# Fitting a nanobody to a STAS/SEC14 domain

How do you cover a greasy patch that has charges all around it? On this STAS/SEC14 domain-containing protein from Hyalangium, leucine, alanine and phenylalanine lie close to arginine and glutamate. A binder has to shield the nonpolar groups from water while leaving the charged ones solvated or paired.

Here we follow a nanobody through successive mutations, comparing each variant with the baseline, the best design so far. All structures and binding effects are computed predictions, not experimental results.

Target sequence: MVVDIHADVGKNRIFIRIEGQVDNAQAKAVADAIIKEMDRLRPGFDVVSDLSNAEALGPESMAEFKRIVEAQRARKFGRAVRIVGRSPHTALQLARTSKEAQHEPHLAFSREEAERWLDGELP

Starting nanobody: QLQLVESGGGLVQAGGSMRLSCAASGSITKSLLGWHRQAPGKQRELVAAIAIYFAFYDDSVKGRFTISRDNTKNTVYLQMNSLKVEDTAVYYCARLVAGLSYALYWGQGTQVTVSS

The two are predicted to dock like this:
């Protein structure tokens, strides 16, 4: 499992990358770390989530995903971009959970294009 | 239920160009759409996908194929240039969900044959 969480205060942006499986014991701690990192940012911040190599998520991980989305809204996030890949299980879980949470980020296929678009370098 | 109808396939010589179209029965403005292909004896594979602002290309077609869309006509296109014999396949349009691996709706397919 790889978890990379970084707030860029200068750009007012949080980057989140998850690779592999987040087991149920770690799901709450990962969500808490993400939410704490968001506290370094101001309202209107961008959220970039790289889930392209994330594996299937258990029910506790999906509940913590919803808690992260709620925290983003409470802090008045600006734009959200989700980097997606080829994992069929993650795609199905994200589709269901995103619909239930009414959270529809822009979809991108690499961090480079997501950040270039957020930086105003793409149409 | 969204319906997808492909057109534009046929026979073309290697090195040539061809444009495929995928007409949708409803709005595609917020949709993630893809072109897949299936060569004889192989599994169906993603060729290109388009979101609102971004496009994905398989490495085998990058630089040769361009995916685009016209939201006013509810149509997705695949411009195929510098075609190779190995591009021969049935090409399918698909509505994808939340990623590149799960299609909610498929078209019926259009045959592309590249002759040497």
């Amino acid at each position: 499992m790889v978890v990379d969480i970084h707030a860029d205060v200068g750009k007012n942006r949080i980057f989140i990358r998850i690779e592999g499986q987040v087991d149920n014991a770690q799901a709450k701690a990962v969500a808490d770390a993400i939410i704490k990192e968001m506290d370094r940012l101001r309202p209107g911040f961008d959220v970039v989530s790289d889930l392209s190599n994330a594996e299937a998520l258990g029910p506790e991980s999906m509940a913590e995903f919803k808690r992260i989305v709620e925290a983003q809204r409470a802090r008045k996030f600006g734009r959200a971009v989700r980097i997606v890949g080829r994992s069929p299980h993650t795609a199905l879980q994200l589709a269901r959970t995103s619909k239930e949470a009414q959270h529809e980020p822009h979809l991108a296929f690499s961090r480079e294009e997501a950040e270039r678009w957020l930086d105003g370098e793409l149409p | 239920q969204l319906q997808l109808v492909e057109s534009g396939g046929g026979l073309v010589q290697a090195g040539g160009s061809m444009r495929l179209s995928c007409a949708a029965s409803g709005s595609i403005t917020k949709s993630l759409l893809g072109w897949h292909r299936q060569a004889p004896g192989k599994q169906r594979e993603l060729v290109a996908a388009i979101a609102i602002y971004f496009a994905f290309y398989d490495d085998s077609v990058k630089g040769r194929f361009t995916i685009s869309r016209d939201n006013t006509k509810n149509t997705v296109y695949l411009q195929m240039n510098s075609l190779k014999v190995e591009d021969t396949a049935v090409y399918y349009c698909a509505r994808l969900v939340a990623g590149l691996s799960y299609a909610l709706y498929w078209g019926q397919g259009t045959q592309v044959t590249v002759s040497s």

Numbering runs sequentially along each chain and follows no antibody scheme. Mutations are always in the binder, whose binding loops are CDR1, CDR2 and CDR3.

## Step 1: F54S and S101G

In CDR2, F54 rests on target L107, A108, F109, E113 and W117. In CDR3, S101 touches target P88 and hydrogen-bonds to the backbone of target R86. The variant's affinity is estimated to be close to that of the baseline, which stays.

S54 hydrogen-bonds to target E113, while G101 has no lasting partner. The binder shifts, bringing its K30 to target E104 and H106 but breaking its D58 salt bridge. Gains and losses may cancel.

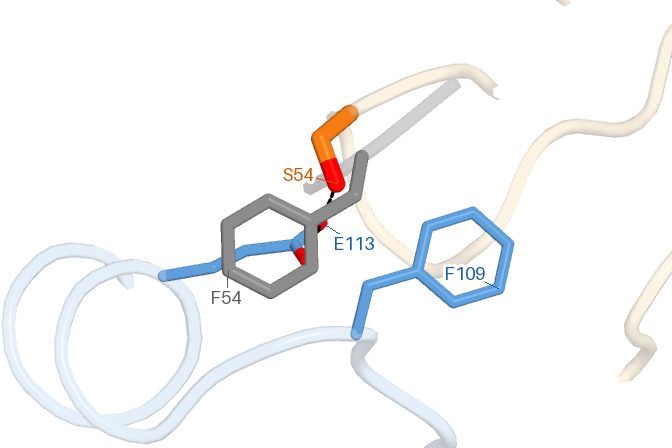
F54S near target F109 and E113, with the old binder overlaid on the new pose (old side chain gray, new orange, target blue). Dashes in these pictures mark polar contacts in a single prediction; the description keeps to bonds found in a majority of the models.

## Step 2: D58G

D58 in CDR2 forms a salt bridge with target R86. The D58G variant is predicted to be a weaker binder than the baseline and is dropped.

No reliable pose emerges. Losing the charge pair may matter, but step 1 loses it at no net cost, so glycine's flexibility could also contribute.

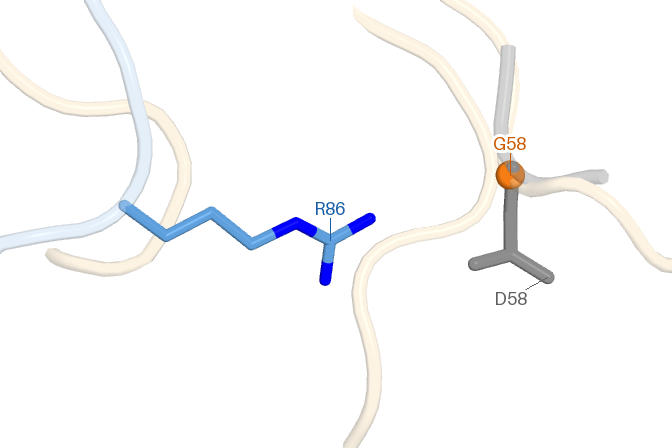
D58G beside target R86, overlaid on the baseline pose.

## Step 3: F54K and L100W

F54 covers the patch around target F109. L100 in CDR3 touches target G85, R86 and F109, with a backbone hydrogen bond to G85. Following these mutations, predicted affinity decreases, and the baseline stands.

The variant's placement is uncertain. Lysine may be costly to bury, or tryptophan too bulky for leucine's space.

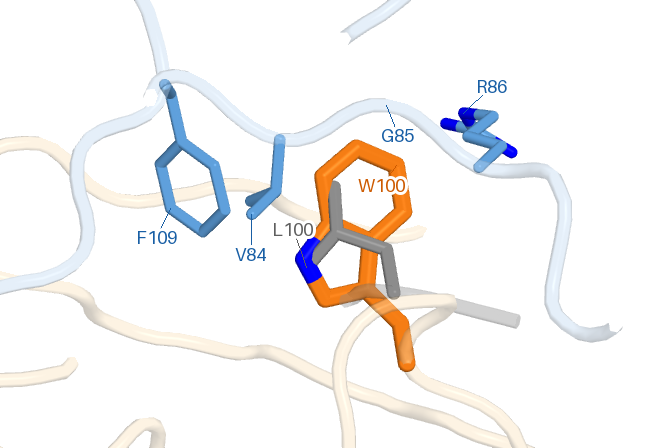
L100W with target V84, G85, R86 and F109.

## Step 4: A51I, Y53M, F54Y and G99H

A51 and F54 both meet target F109, Y53 lies against target H106 and W117, and G99 grazes target V84, G85 and A91. Affinity is estimated to be far lower than the baseline's, so none is kept.

Without a dependable structure, crowding is only a guess, though positions 51 and 99 both grow considerably.

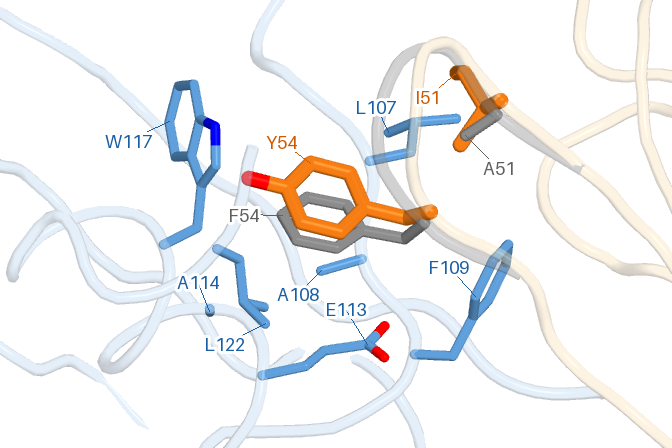
F54Y and A51I on the baseline pose, near target L107, F109, E113 and W117.

## Step 5: Y53M and S101V

Y53 contacts target H106 and W117, while S101 hydrogen-bonds to target R86. This variant is modelled as a much weaker binder, leaving the baseline unchanged.

Its contacts cannot be assigned. Methionine lacks tyrosine's ring and valine lacks serine's hydroxyl, and either change could be responsible.

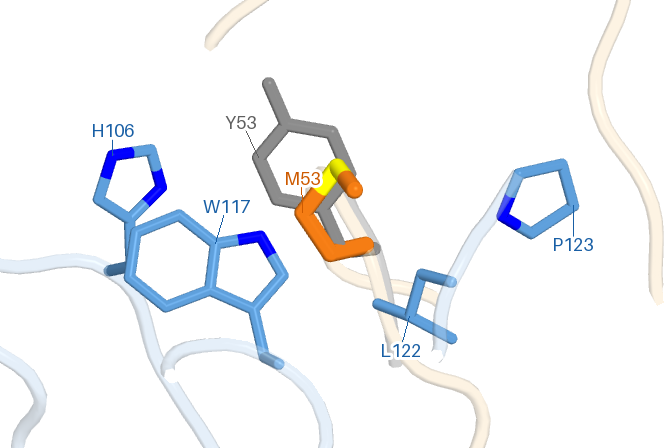
Y53M with target H106, W117, L122 and P123.

## Step 6: Y53V and Y102I

Y53 sits against target H106 and W117, and Y102 in CDR3 against target L92. Computed affinity increases relative to the baseline, and both mutations are carried forward.

V53 touches target P123 and makes a backbone hydrogen bond to target E113, while I102 meets target P88. The binder repositions: its K30 gains target E104 and H106, and its F54 leaves target L107, A108 and F109. Smaller side chains may permit a better seating, though neither mutation can be credited alone.

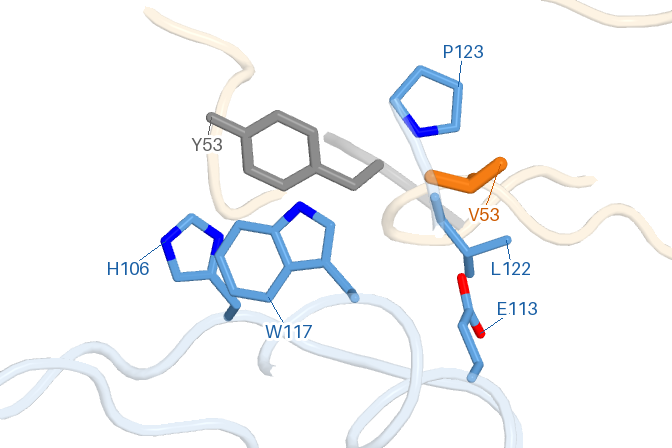
Y53V with target H106, E113, W117, L122 and P123.

## Step 7: L32F and S101A

L32 in CDR1 leans on target F109. S101 touches target P88 and still bonds to the backbone of target R86. The variant's estimated affinity falls far below the baseline's, and it is set aside.

There is no trustworthy pose. Since step 1 tolerates losing the serine hydroxyl, an oversized ring at 32 is a plausible suspect, although the background has changed.

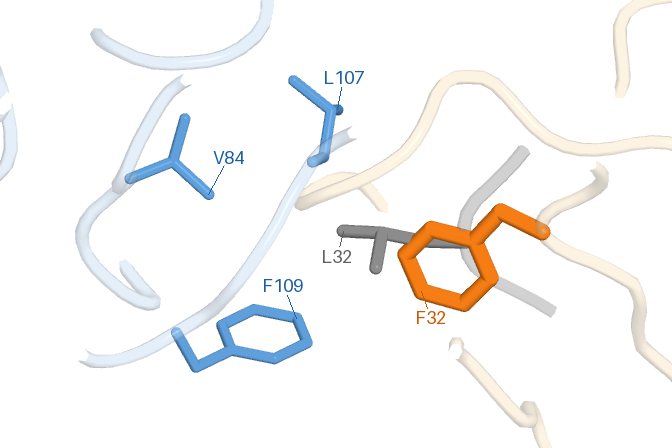
L32F with target V84, L107 and F109.

## Step 8: V53G and I102F

V53 contacts target E113 and P123, and I102 rests on target P88. The pair gives a much weaker predicted binder, so the baseline holds.

The complex is unresolved. Position 102 has already accommodated an aromatic ring, which points tentatively to glycine loosening CDR2.

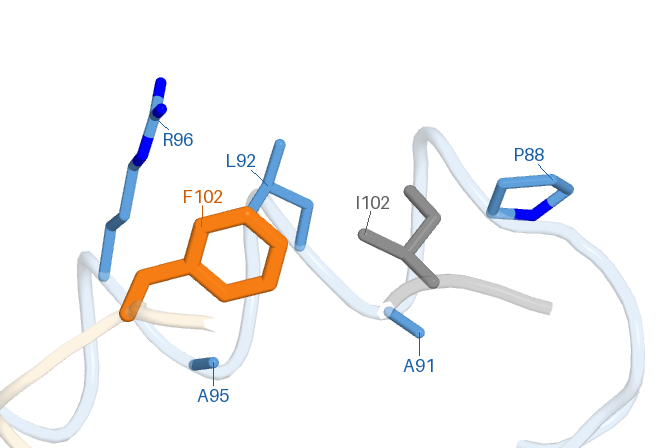
I102F on the baseline pose, near target P88, A91, L92 and A95.

## Step 9: T29R, F54E, F56W and I102Y

T29 in CDR1 brushes target H106, and F54 now meets target E112, E113 and L122. F56 in CDR2 touches target F109, and I102 touches target P88. With these mutations, modelled affinity rises, making this the new baseline.

E54 lies against target F109, hydrogen-bonds to target S110 and keeps the backbone bond to target E113. W56 spans target R86 and F109, Y102 returns to target L92, and R29 stays peripheral. The added hydrogen bond and broader packing may outweigh repulsion between binder E54 and target E113, but the contributions cannot be separated.

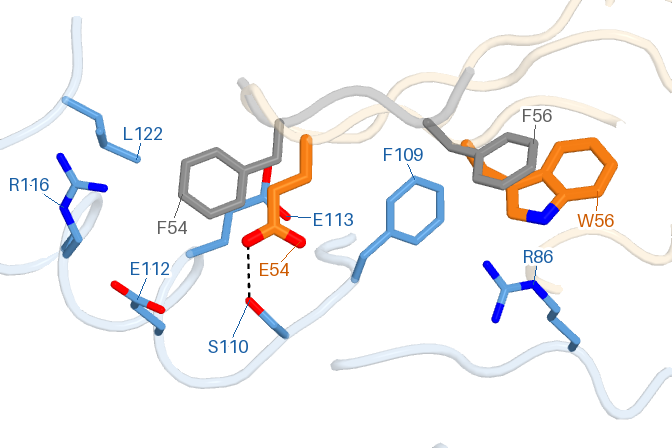
F54E and F56W with target R86, F109, S110 and E113.

## Step 10: K30N, L32Y, R95D and V97T

K30 touches target H106 and bonds to the backbone of target E104, while L32 covers target L107 and F109. In CDR3, R95 skims target E104 and V97 skims target A95. Affinity is estimated to be far lower than that of the baseline, which is retained.

No convincing pose is found. Asparagine may lack lysine's reach, tyrosine may crowd the patch, and aspartate could repel target E104.

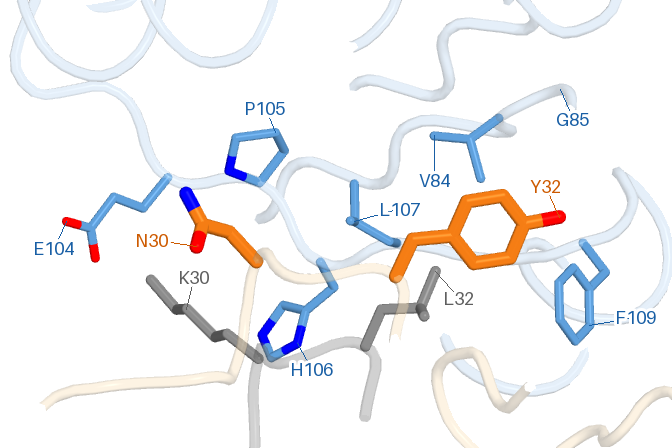
L32Y and K30N with target E104, H106, L107 and F109.

## Step 11: W56R

W56 lies across target R86 and F109. The W56R variant is predicted to be a stronger binder and becomes the baseline.

R56 keeps both neighbours while the pose adjusts: binder K30 and A98 gain target P105, and binder L96 gains target L107. Arginine beside arginine looks unfavourable, but its flat guanidinium group can stack on aromatic rings and even on other arginines. Its flexible chain may also let the other loops settle closer.

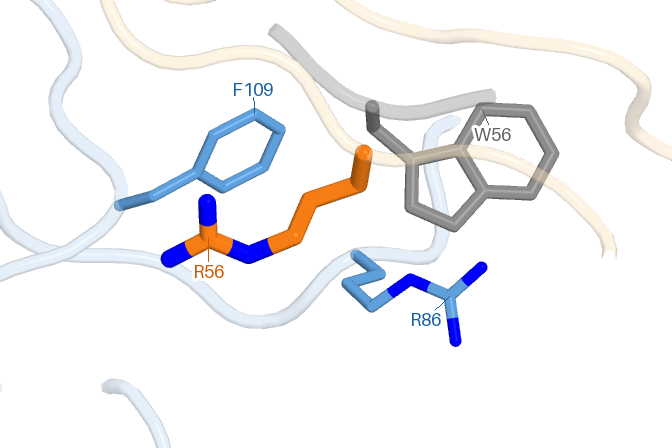
W56R with target R86 and F109.

## Step 12: A49Y, A51Y, A103M and L104V

A51 nestles against target A108 and F109, with binder A49 just reaching the latter. A103 has no regular partner, and L104 grazes target L92. Predicted affinity decreases sharply, so the baseline remains.

The new contacts are unknown, but added tyrosines probably overfill the space around target F109.

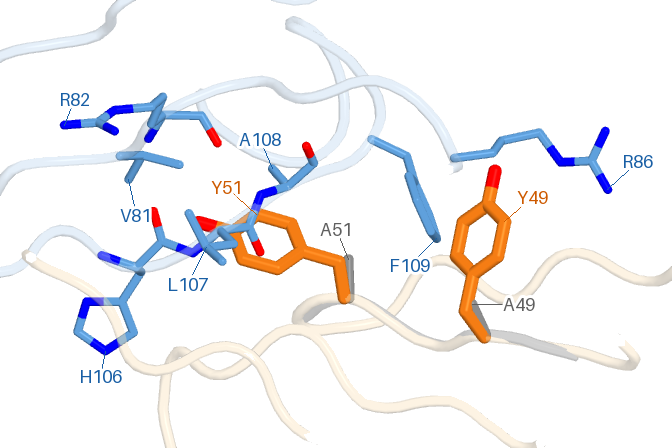
A51Y and A49Y on the baseline pose, near target L107, A108 and F109.

## Step 13: A51Q and L96M

A51 faces target A108 and F109, and L96 in CDR3 contacts target L107. The variant's affinity is estimated to be far below the baseline's, and it is discarded.

It cannot be placed reliably. Glutamine would push a longer, polar group into a snug nonpolar contact, though methionine may share the blame.

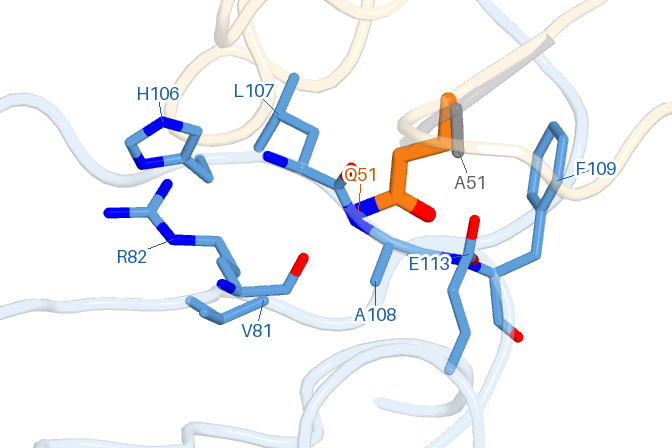
A51Q on the baseline pose, near target L107, A108, F109 and E113.

## Step 14: I50L, E54R, Y102L and L104D

E54 engages target F109, S110 and E113, and Y102 now lies on target R82 and V84. I50 lightly touches target F109, as L104 does target L92. This variant is expected to be a much weaker binder and is not kept.

In a shifted pose, R54 forms a salt bridge with target E112 but sits near target R116 and lacks the bond to target S110. L102 meets target L92, L50 stays marginal and D104 makes no stable contact. Binder L32 loses target L107, and binder R56 loses target R86. The salt bridge apparently cannot repay these losses.

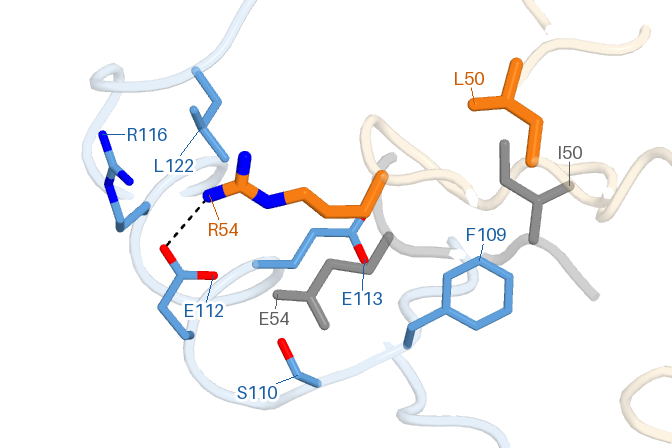
E54R and I50L with target F109, S110, E112, E113 and R116.

## Step 15: L32I, A49W, A51W and A103I

L32, A51 and, more loosely, A49 surround target F109, while A103 has no consistent contact. Computed affinity drops steeply, and the baseline is unchanged.

No clear binding geometry emerges. As in step 12, large rings replace methyl groups, so a clash seems likely.

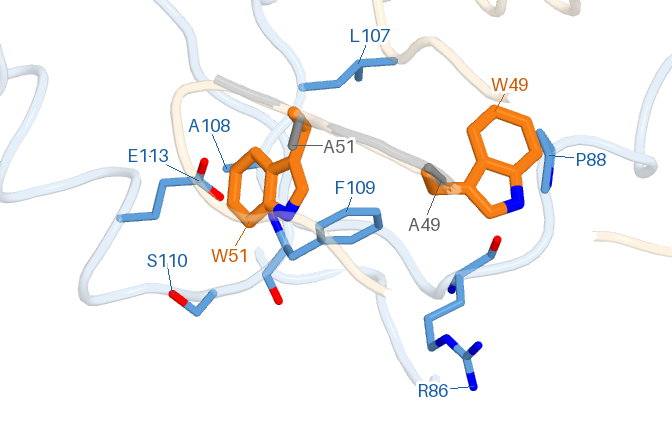
A51W and A49W on the baseline pose, near target R86, A108 and F109.

## Step 16: E54S and A103Q

E54 touches target F109 and hydrogen-bonds to target S110 and E113, whereas A103 is unengaged. Affinity is estimated to be far lower than that of the baseline, which stays.

S54 bonds to target E113 but misses F109 and S110, Q103 reaches target S98, and binder R56 loses target R86. Serine may be too short for this arrangement. It is tolerated in step 1, so either context matters or A103Q carries the cost.

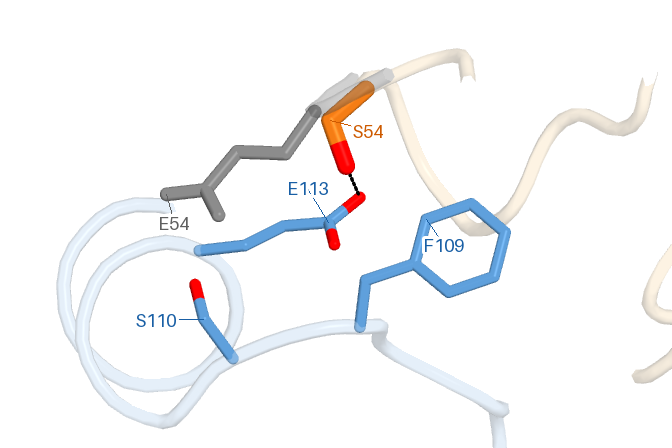
E54S with target F109, S110 and E113.

## The final design

The best design is the step 11 variant, predicted to bind far better than the start. It carries T29R, Y53V, F54E and F56R, with position 102 back at tyrosine.

Final sequence: QLQLVESGGGLVQAGGSMRLSCAASGSIRKSLLGWHRQAPGKQRELVAAIAIVEARYDDSVKGRFTISRDNTKNTVYLQMNSLKVEDTAVYYCARLVAGLSYALYWGQGTQVTVSS

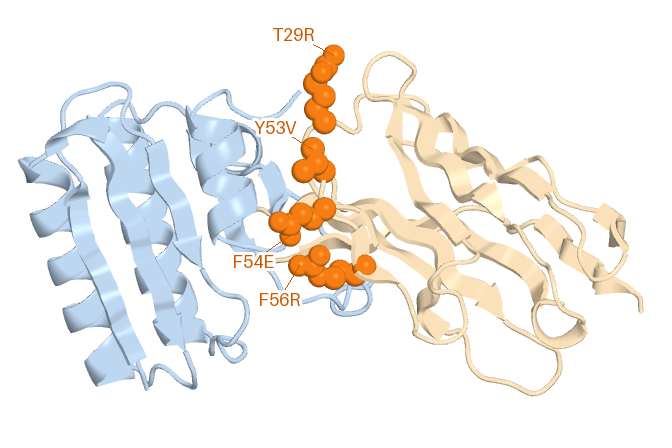
The final complex, with the target pale blue, the binder pale orange and side chains that differ from the start as orange spheres.

## What this target wants

The predictions favor compact nonpolar side chains over target L107, A108 and F109: leucine at binder positions 32 and 96, and alanine at 51. Every variant that enlarges 51 or replaces L32 fares much worse, though always alongside other mutations.

Around that core, they favor hydrogen bonds. The binder's backbone at 52 to 54 holds target E113, with valine at 53. Glutamate at 54 reaches target S110, and lysine at 30 reaches the backbone of target E104. Single mutations support arginine over tryptophan at 56 and, in the starting design, aspartate over glycine at 58. CDR3 extends the packing, with L100 on target F65 and K66 and Y102 on target R82 and V84.

The predictions argue against added bulk near target F109, glycine at binder 53 or 58, and a positive charge at binder 54. Most of these preferences come from combined mutations, so treat each as provisional when the pose changes.